# Fitting an antibody to a mixed polar and nonpolar surface

How does a binder cover exposed hydrocarbon without stranding the polar groups beside it? Burying nonpolar side chains is favorable, but amides and charges that lose their water need new partners. Our target, a DUF2795 domain-containing protein from Streptomyces, offers both kinds of chemistry at one largely helical site.

Target sequence: MGKINNPIELQKALGGVDYPADRDTLVENAKKKGAKEEVVKELSALKKDRFDGPDDVSRAVFGKGG

Starting antibody Fv: VH: QVQLVQSGAEMKKPGASVKVSCKASGYTLTHSVIHWVRQAPGQGLEWMGWIMFHIDKANYAQKFQDWVTMTRDTSINTAYMELRLRSDDTAVYYCARFDLGTDQIYLGDWGQGTLVTVSS VL: DIQMTQSPSFLSASVGDRVTITCRASQGIDDDLAWYQQKPGKAPKLLIYAASSLQRGVPSRFGGSGSGTEFTLTISSLQPEDFATYYCQQYYSLPLTFGPGTKVEIK

In silico complex, binder last:
Amino acid sequence: MGKINNPIELQKALGGVDYPADRDTLVENAKKKGAKEEVVKELSALKKDRFDGPDDVSRAVFGKGG
Amino acid sequence: QVQLVQSGAEMKKPGASVKVSCKASGYTLTHSVIHWVRQAPGQGLEWMGWIMFHIDKANYAQKFQDWVTMTRDTSINTAYMELRLRSDDTAVYYCARFDLGTDQIYLGDWGQGTLVTVSS
Amino acid sequence: DIQMTQSPSFLSASVGDRVTITCRASQGIDDDLAWYQQKPGKAPKLLIYAASSLQRGVPSRFGGSGSGTEFTLTISSLQPEDFATYYCQQYYSLPLTFGPGTKVEIK
Repeated sequence: MGKINNPIELQKALGGVDYPADRDTLVENAKKKGAKEEVVKELSALKKDRFDGPDDVSRAVFGKGG
Repeated sequence: QVQLVQSGAEMKKPGASVKVSCKASGYTLTHSVIHWVRQAPGQGLEWMGWIMFHIDKANYAQKFQDWVTMTRDTSINTAYMELRLRSDDTAVYYCARFDLGTDQIYLGDWGQGTLVTVSS
Repeated sequence: DIQMTQSPSFLSASVGDRVTITCRASQGIDDDLAWYQQKPGKAPKLLIYAASSLQRGVPSRFGGSGSGTEFTLTISSLQPEDFATYYCQQYYSLPLTFGPGTKVEIK
């Protein structure tokens, strides 16, 4: 499983994002912030394409397994 | 400007449980991840796990997996850490938080700590 | 788990001295390193994140450097309020782990 389990990694990847944001914006921001490949991959694989805030992103990343 | 206020000190015996509360005032924890960190007397800091407030999702350090439960109550803006105590669990227990989507804080806000003393 | 070590364990210094504390990780952690100050009876206070970024409200005499496995915290001119214990902490992977601390004492 290549899923992120560290919310600090996600916060680092999403710093400076202006919301609402689409998936490609999150991915580009994560690359700009130097996020690990598994973080970029997880963001790229999100099925949802519109995020209204950082809690919306964290729900998509961490809430799937719960 | 978040203030995290924890419940008061506890004295317990081995085998009892303790439930430490961590309440924010002046801001909602809706976007927060709450980490729990403990410090035994004269010792360093040890991470116990985190709870994500908005989805009630917790992740525990393996050492604590069978012993700790982290919960939250959104209606009173409060996180909880409950631990089934052993004789070596005397420590100050801290809550600490950061909000997703900020680029300024990594565990920047800490509660004042709760001393839990376990005596046989 | 990523083990963190610090040196020295204790450091005796005078007001105005330059202080350097080192932190080492058992594996590469990029720049995912924070430094905390802790005074007796108080919670840790974040000083530095991302190895070298100064947290808001922290005096500019504090600085951090390093990447990979070796990191330093420097206090360029020690002040009376800086006598405390300093911890490094990695957030590269779970579990989050802290160094054992460096106590800075008045000479």

HC and LC mark the binder's heavy and light chains, each numbered sequentially. All structures and outcomes here come from computation, not from an assay.

At the start, HC loops cover target Pro7, Ile8 and Gln11 and reach from target Asp55 to Phe62. LC loops meet target Asn5, Asn6, Ile8 and Lys36, while LC Asp31 and Asp32 form salt bridges with target Lys12. Each candidate is built on, and compared with, the best design so far.

## 1. HC V33M + H35Y + Y106M

HC Val33 rests on target Pro7, HC His35 grazes target Ile8, and HC Tyr106 has no steady partner. Predicted binding is essentially unchanged, and the swaps are dropped. HC Met33 still covers Pro7 and HC Met106 brushes Ile8, but HC Tyr35 makes no lasting contact and some neighboring packing disappears.

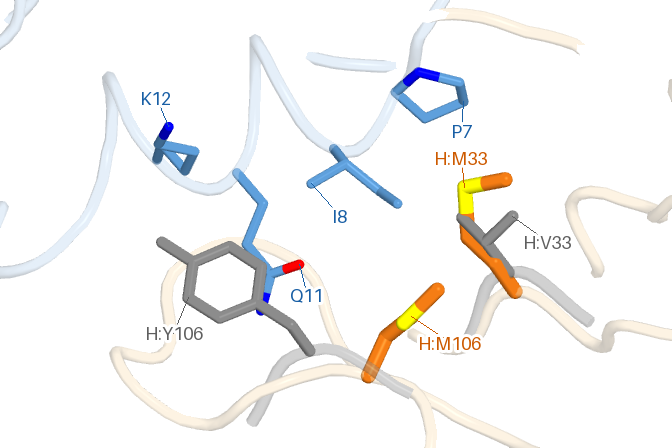
HC V33M + Y106M, with old side chains gray, new ones orange, and target Pro7, Ile8, Gln11 and Lys12 blue. These views use one predicted model apiece and draw its polar contacts as dashes; only those that persist from model to model count as bonds in the text.

## 2. LC Y92D

LC Tyr92 lies against target Lys36 and hydrogen-bonds to it through the backbone. The predicted effect is neutral, so tyrosine stays. Aspartate keeps that bond and trades packing for a salt bridge, apparently an even exchange.

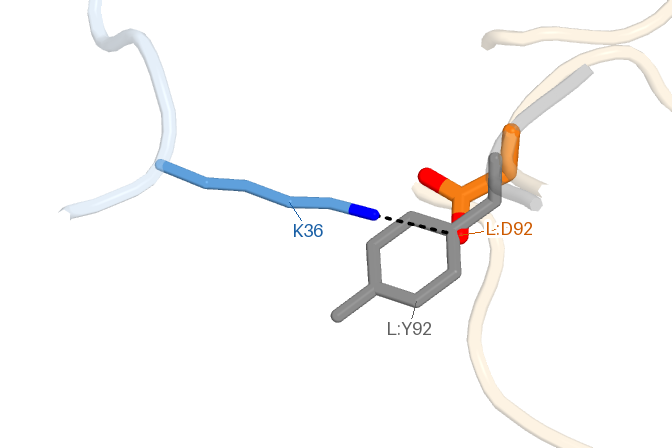
LC Y92D beside target Lys36.

## 3. HC L100V + LC Y91R + LC S93W

HC Leu100 skims target Gln11, Pro54 and Ser58. LC Tyr91 covers target Ile8 and makes a backbone hydrogen bond to target Asn6, which LC Ser93 grazes. Predicted binding is sharply reduced, with no reliable pose. A charge beside nonpolar Ile8 may be costly, though any of the swaps could be responsible.

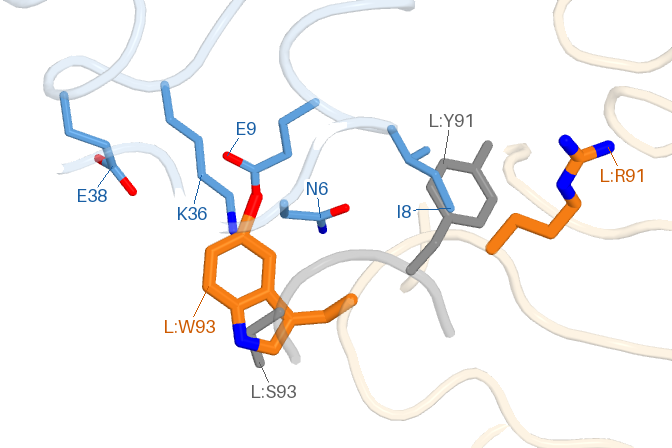
LC Y91R + S93W near target Asn6, Ile8 and Lys36.

## 4. HC F98T + LC L94Y

HC Phe98 spans target Pro7, Ile8 and Gln11, while LC Leu94 meets target Asn5 and Asn6. This candidate underperforms in silico, and its placement is uncertain. Threonine may be too short to replace the ring, but its effect is not isolated.

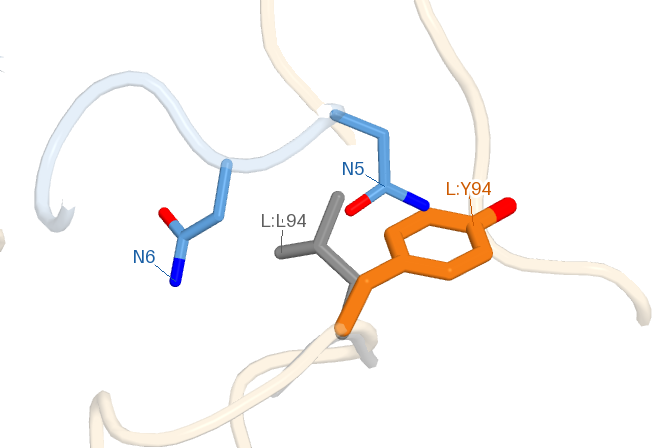
LC L94Y, laid onto the earlier pose, near target Asn5 and Asn6.

## 5. HC H35F

HC His35 only just reaches target Ile8. With phenylalanine, the design is predicted to bind much more tightly and becomes the best design so far. The new ring presses against both target Pro7 and Ile8, probably burying their hydrocarbon better than polar histidine does in this setting.

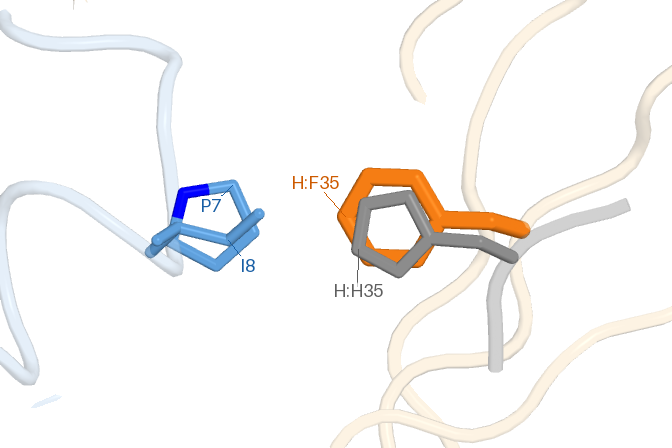
HC H35F beside target Pro7 and Ile8.

## 6. HC K57Y + G101T

HC Lys57 brushes target Phe62 and Gly65, and the HC Gly101 backbone hydrogen-bonds to target Gln11. The predicted effect is negative. Tyrosine settles against Phe62, but threonine loses the Gln11 bond and LC Leu96 stops packing against target Ile8. A branched residue in place of glycine may distort the loop.

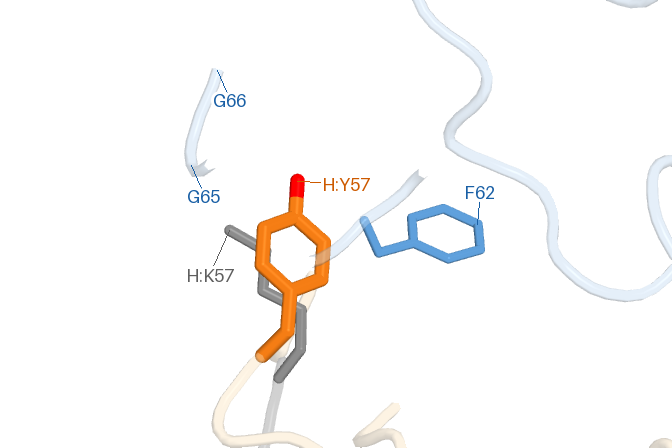
HC K57Y near target Phe62, Gly65 and Gly66.

## 7. HC F35H + I105H

HC Phe35 covers target Pro7 and Ile8, while HC Ile105 lies along target Gln11 and Lys12. The candidate is predicted to bind more weakly. HC His35 merely grazes Ile8, and HC His105 keeps only Lys12. Undoing the earlier phenylalanine gain plausibly explains much of the decline.

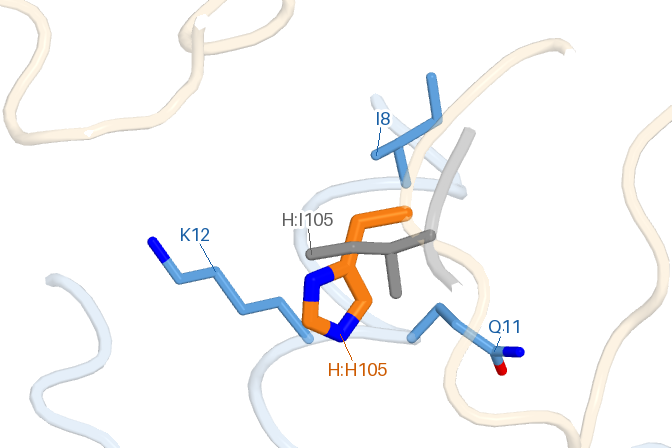
HC I105H near target Ile8, Gln11 and Lys12.

## 8. HC H31R + LC Y91W

HC His31 touches and hydrogen-bonds to target Asp55, and LC Tyr91 engages target Asn6 and Ile8. Predicted binding is reduced. Arginine forms a salt bridge with Asp55 and tryptophan preserves tyrosine's contacts, yet other HC contacts with target Gln11, Ser58 and Phe62 vanish. The larger residues may shift the overall fit.

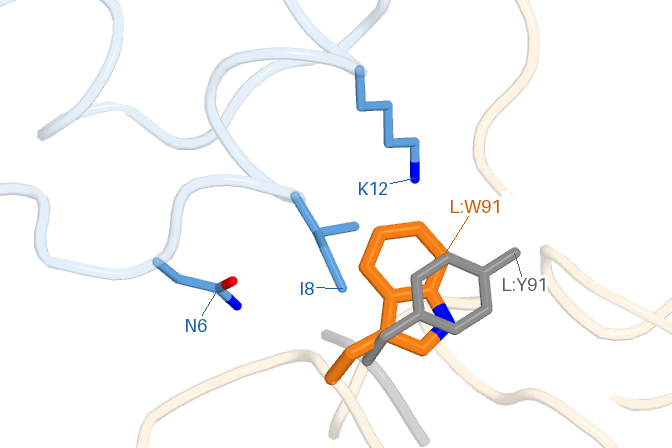
LC Y91W near target Asn6, Ile8 and Lys12.

## 9. HC M52I + LC L96Y

HC Met52 sits against target Ser58 and Phe62, and LC Leu96 against target Ile8. Together the swaps have a negative predicted effect. Tyrosine adds a hydrogen bond to target Asn6, but isoleucine misses Ser58 and HC Gly101 releases target Gln11. These losses may outweigh the new bonds here and elsewhere.

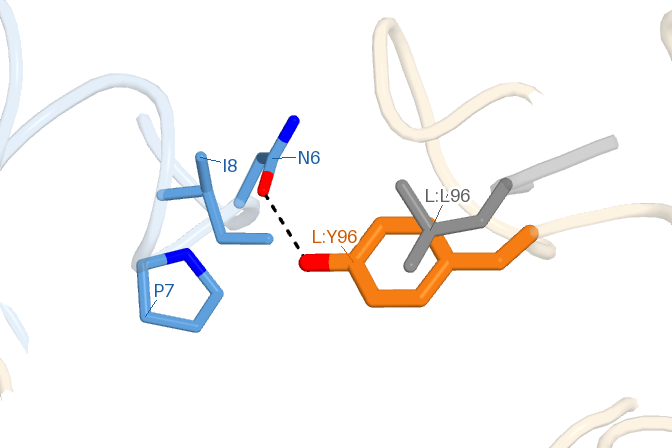
LC L96Y beside target Asn6, Pro7 and Ile8.

## 10. HC N59W + L100A + D103E

The old contacts are all faint: HC Asn59 with target Asn5, HC Leu100 with target Gln11, Pro54, Asp55 and Ser58, and HC Asp103 with target Gly16. In silico, the candidate underperforms. Tryptophan covers Asn5 and glutamate bonds to the Gly16 backbone, but HC Gly101 leaves Gln11 and LC Leu96 leaves target Ile8. Peripheral gains seem to come at the center's expense.

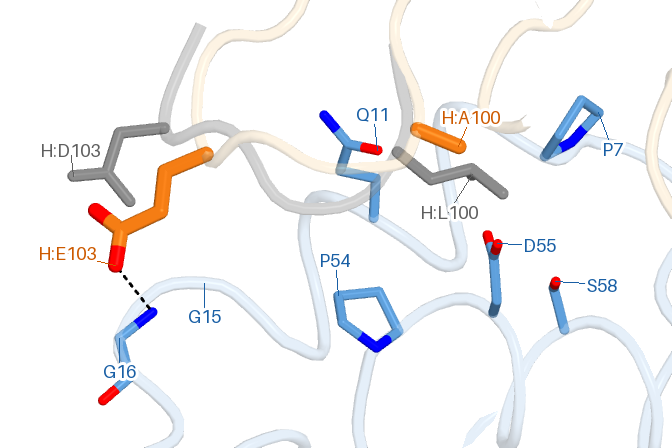
HC L100A + D103E near target Gln11, Gly16, Pro54 and Ser58.

## 11. HC F35H + HC F98Q + LC L94V

HC Phe35 and Phe98 share target Pro7 and Ile8, with Phe98 also reaching target Gln11. LC Leu94 contacts target Asn5 and Asn6. Predicted binding is improved, and all three swaps carry forward.

HC Gln98 still covers Pro7 and Ile8 while hydrogen-bonding to the Pro7 backbone and to Gln11. HC His35 now rests on Ile8 and valine keeps leucine's contacts, although HC Gly101 loses its Gln11 bond. Glutamine's mix of reach and polarity may compensate for giving up Phe35, suggesting that a residue's value depends on its neighbors.

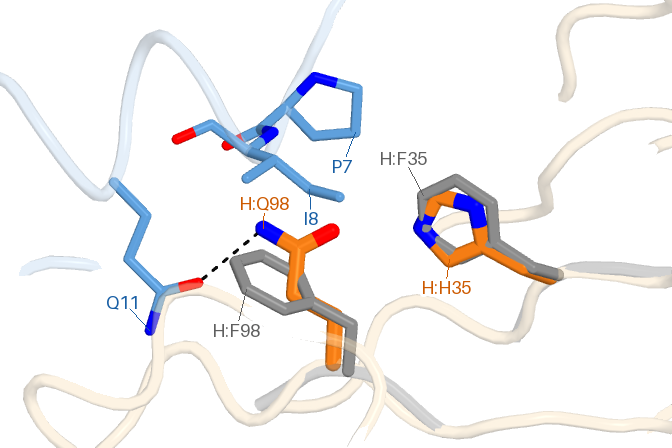
HC F35H + F98Q beside target Pro7, Ile8 and Gln11.

## 12. HC L100Y

HC Leu100 lightly touches target Gln11, Pro54 and Ser58. The tyrosine variant is predicted to bind more weakly, even though its ring sits more fully against those same residues. The contacts do not explain this result.

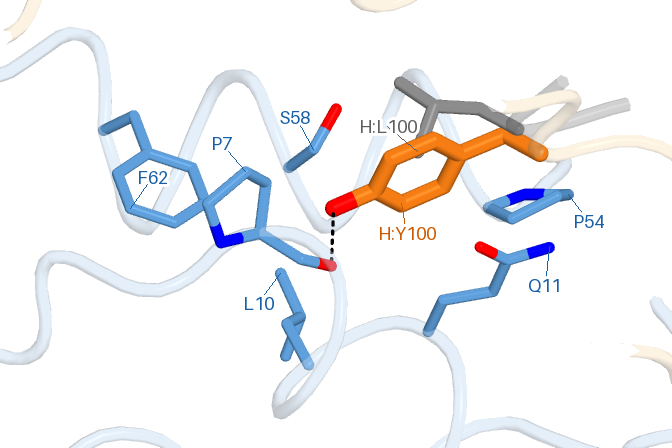
HC L100Y near target Gln11, Pro54 and Ser58.

## 13. HC I55Y + K57D + L100Q

HC Ile55 leans on target Arg59 and Phe62, HC Lys57 grazes Phe62, and HC Leu100 skims target Gln11, Pro54 and Ser58. The predicted effect is strongly negative. No dependable pose emerges, so disrupted packing around Phe62 is only a guess.

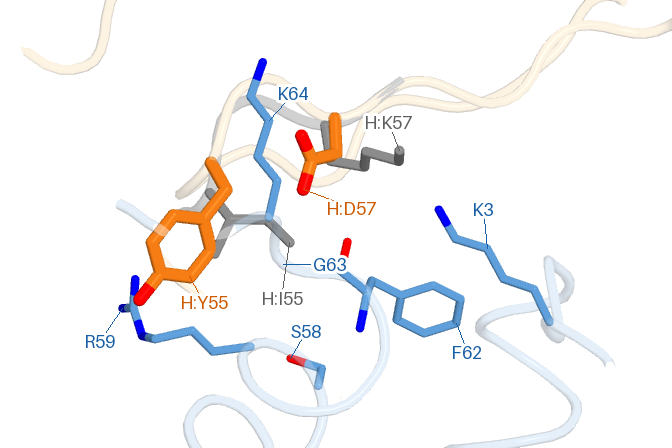
HC I55Y + K57D, laid onto the earlier pose, near target Lys3, Arg59 and Phe62.

## 14. HC I105N + LC Y91T

HC Ile105 contacts target Gln11 and Lys12, and LC Tyr91 contacts target Asn6 and Ile8. This pair outperforms the best design so far in silico and is kept. Both replacements retain those contacts, and asparagine also reaches Ile8. HC Trp50 gains target Asn5, and HC His54 gains target Arg59. Shedding bulk may let the antibody sit closer, though neither swap is tested alone.

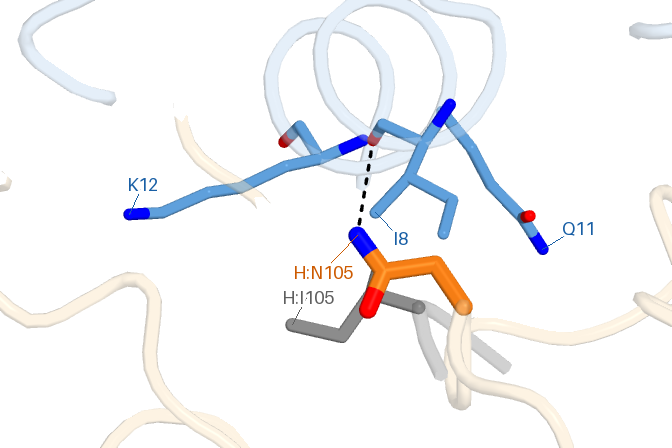
HC I105N beside target Ile8, Gln11 and Lys12.

## 15. HC F53I + T102S

HC Phe53 has no lasting target contact, while the HC Thr102 backbone hydrogen-bonds to target Gln11. The predicted effect is positive, and both swaps are retained. Their own contacts do not change, but HC Lys57 now bonds to the target Phe62 backbone. The benefit may be indirect, through loop shape.

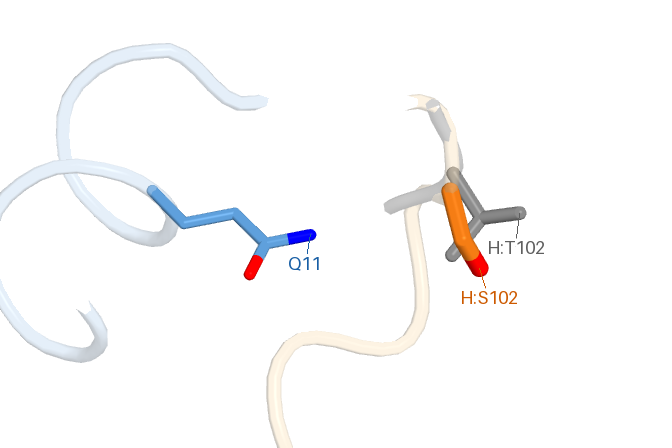
HC T102S beside target Gln11.

## 16. HC Q98T + LC D31A + LC T91H

HC Gln98 engages target Pro7, Ile8 and Gln11, LC Asp31 pairs with target Lys12, and LC Thr91 meets target Asn6 and Ile8. Predicted binding is greatly reduced. Histidine preserves its position's contacts, but the glutamine's hydrogen bonds and the aspartate's salt bridge disappear, along with packing by HC His35 and Asn105. Removing polar partners probably contributes.

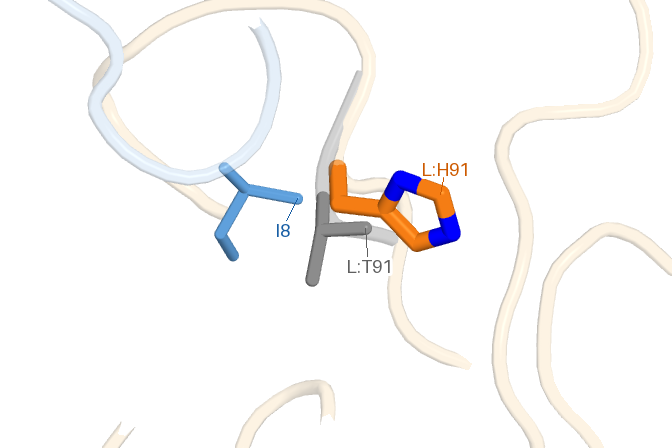
LC T91H beside target Ile8.

## 17. HC H35V + H54R + N59H

HC His35 rests on target Ile8, HC His54 hydrogen-bonds to target Ser58 and the Asp55 backbone, and HC Asn59 brushes target Asn5. The candidate is predicted to bind far more weakly and cannot be placed reliably. Arginine may fail to reproduce histidine's bonding geometry, or valine may leave a gap.

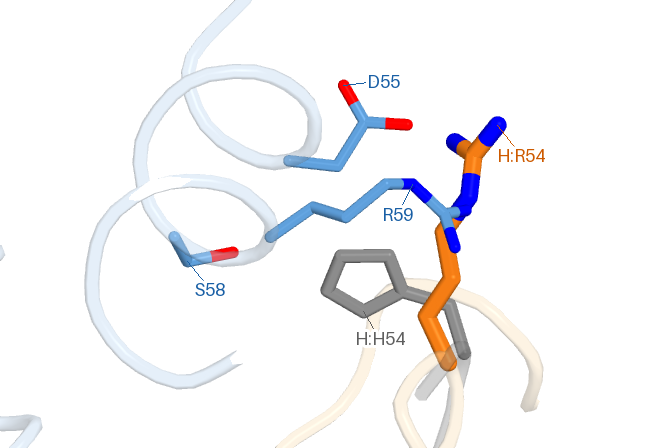
HC H54R, laid onto the earlier pose, near target Asp55, Ser58 and Arg59.

## What this target wants

Candidate 15 is the best overall and is predicted to bind far more tightly than the start. It carries HC F53I + F98Q + T102S + I105N and LC Y91T + L94V.

Final design: VH: QVQLVQSGAEMKKPGASVKVSCKASGYTLTHSVIHWVRQAPGQGLEWMGWIMIHIDKANYAQKFQDWVTMTRDTSINTAYMELRLRSDDTAVYYCARQDLGSDQNYLGDWGQGTLVTVSS VL: DIQMTQSPSFLSASVGDRVTITCRASQGIDDDLAWYQQKPGKAPKLLIYAASSLQRGVPSRFGGSGSGTEFTLTISSLQPEDFATYYCQQTYSVPLTFGPGTKVEIK

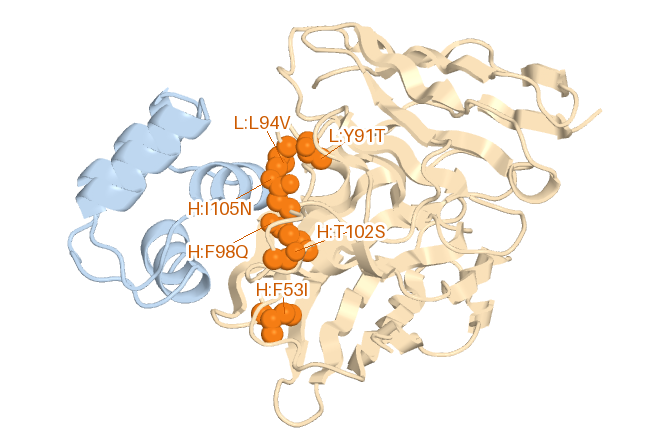
The final complex, with the target pale blue, the binder pale orange, and side chains that differ from the start as orange spheres.

The predictions favor covering target Pro7 and Ile8 while supplying hydrogen bonds to target Gln11. Phenylalanine at HC 35 helps alone, but the best combination pairs histidine there with glutamine at HC 98. It also uses compact residues at LC 91, LC 94 and HC 105, whose separate contributions are unknown.

Around this center, the favored design keeps nonpolar HC Trp50, Met52 and Ile55 against target Phe62, hydrogen-bonding HC His31 and His54 at target Asp55, and acidic LC Asp31 and Asp32 facing target Lys12.

The predictions disfavor tyrosine at HC 100. On weaker evidence from combined swaps, they also discourage other replacements of that leucine, threonine at HC 98, and arginine, tryptophan or histidine at LC 91. More broadly, they favor preserving the central fit over adding bulk for extra contacts at its edge.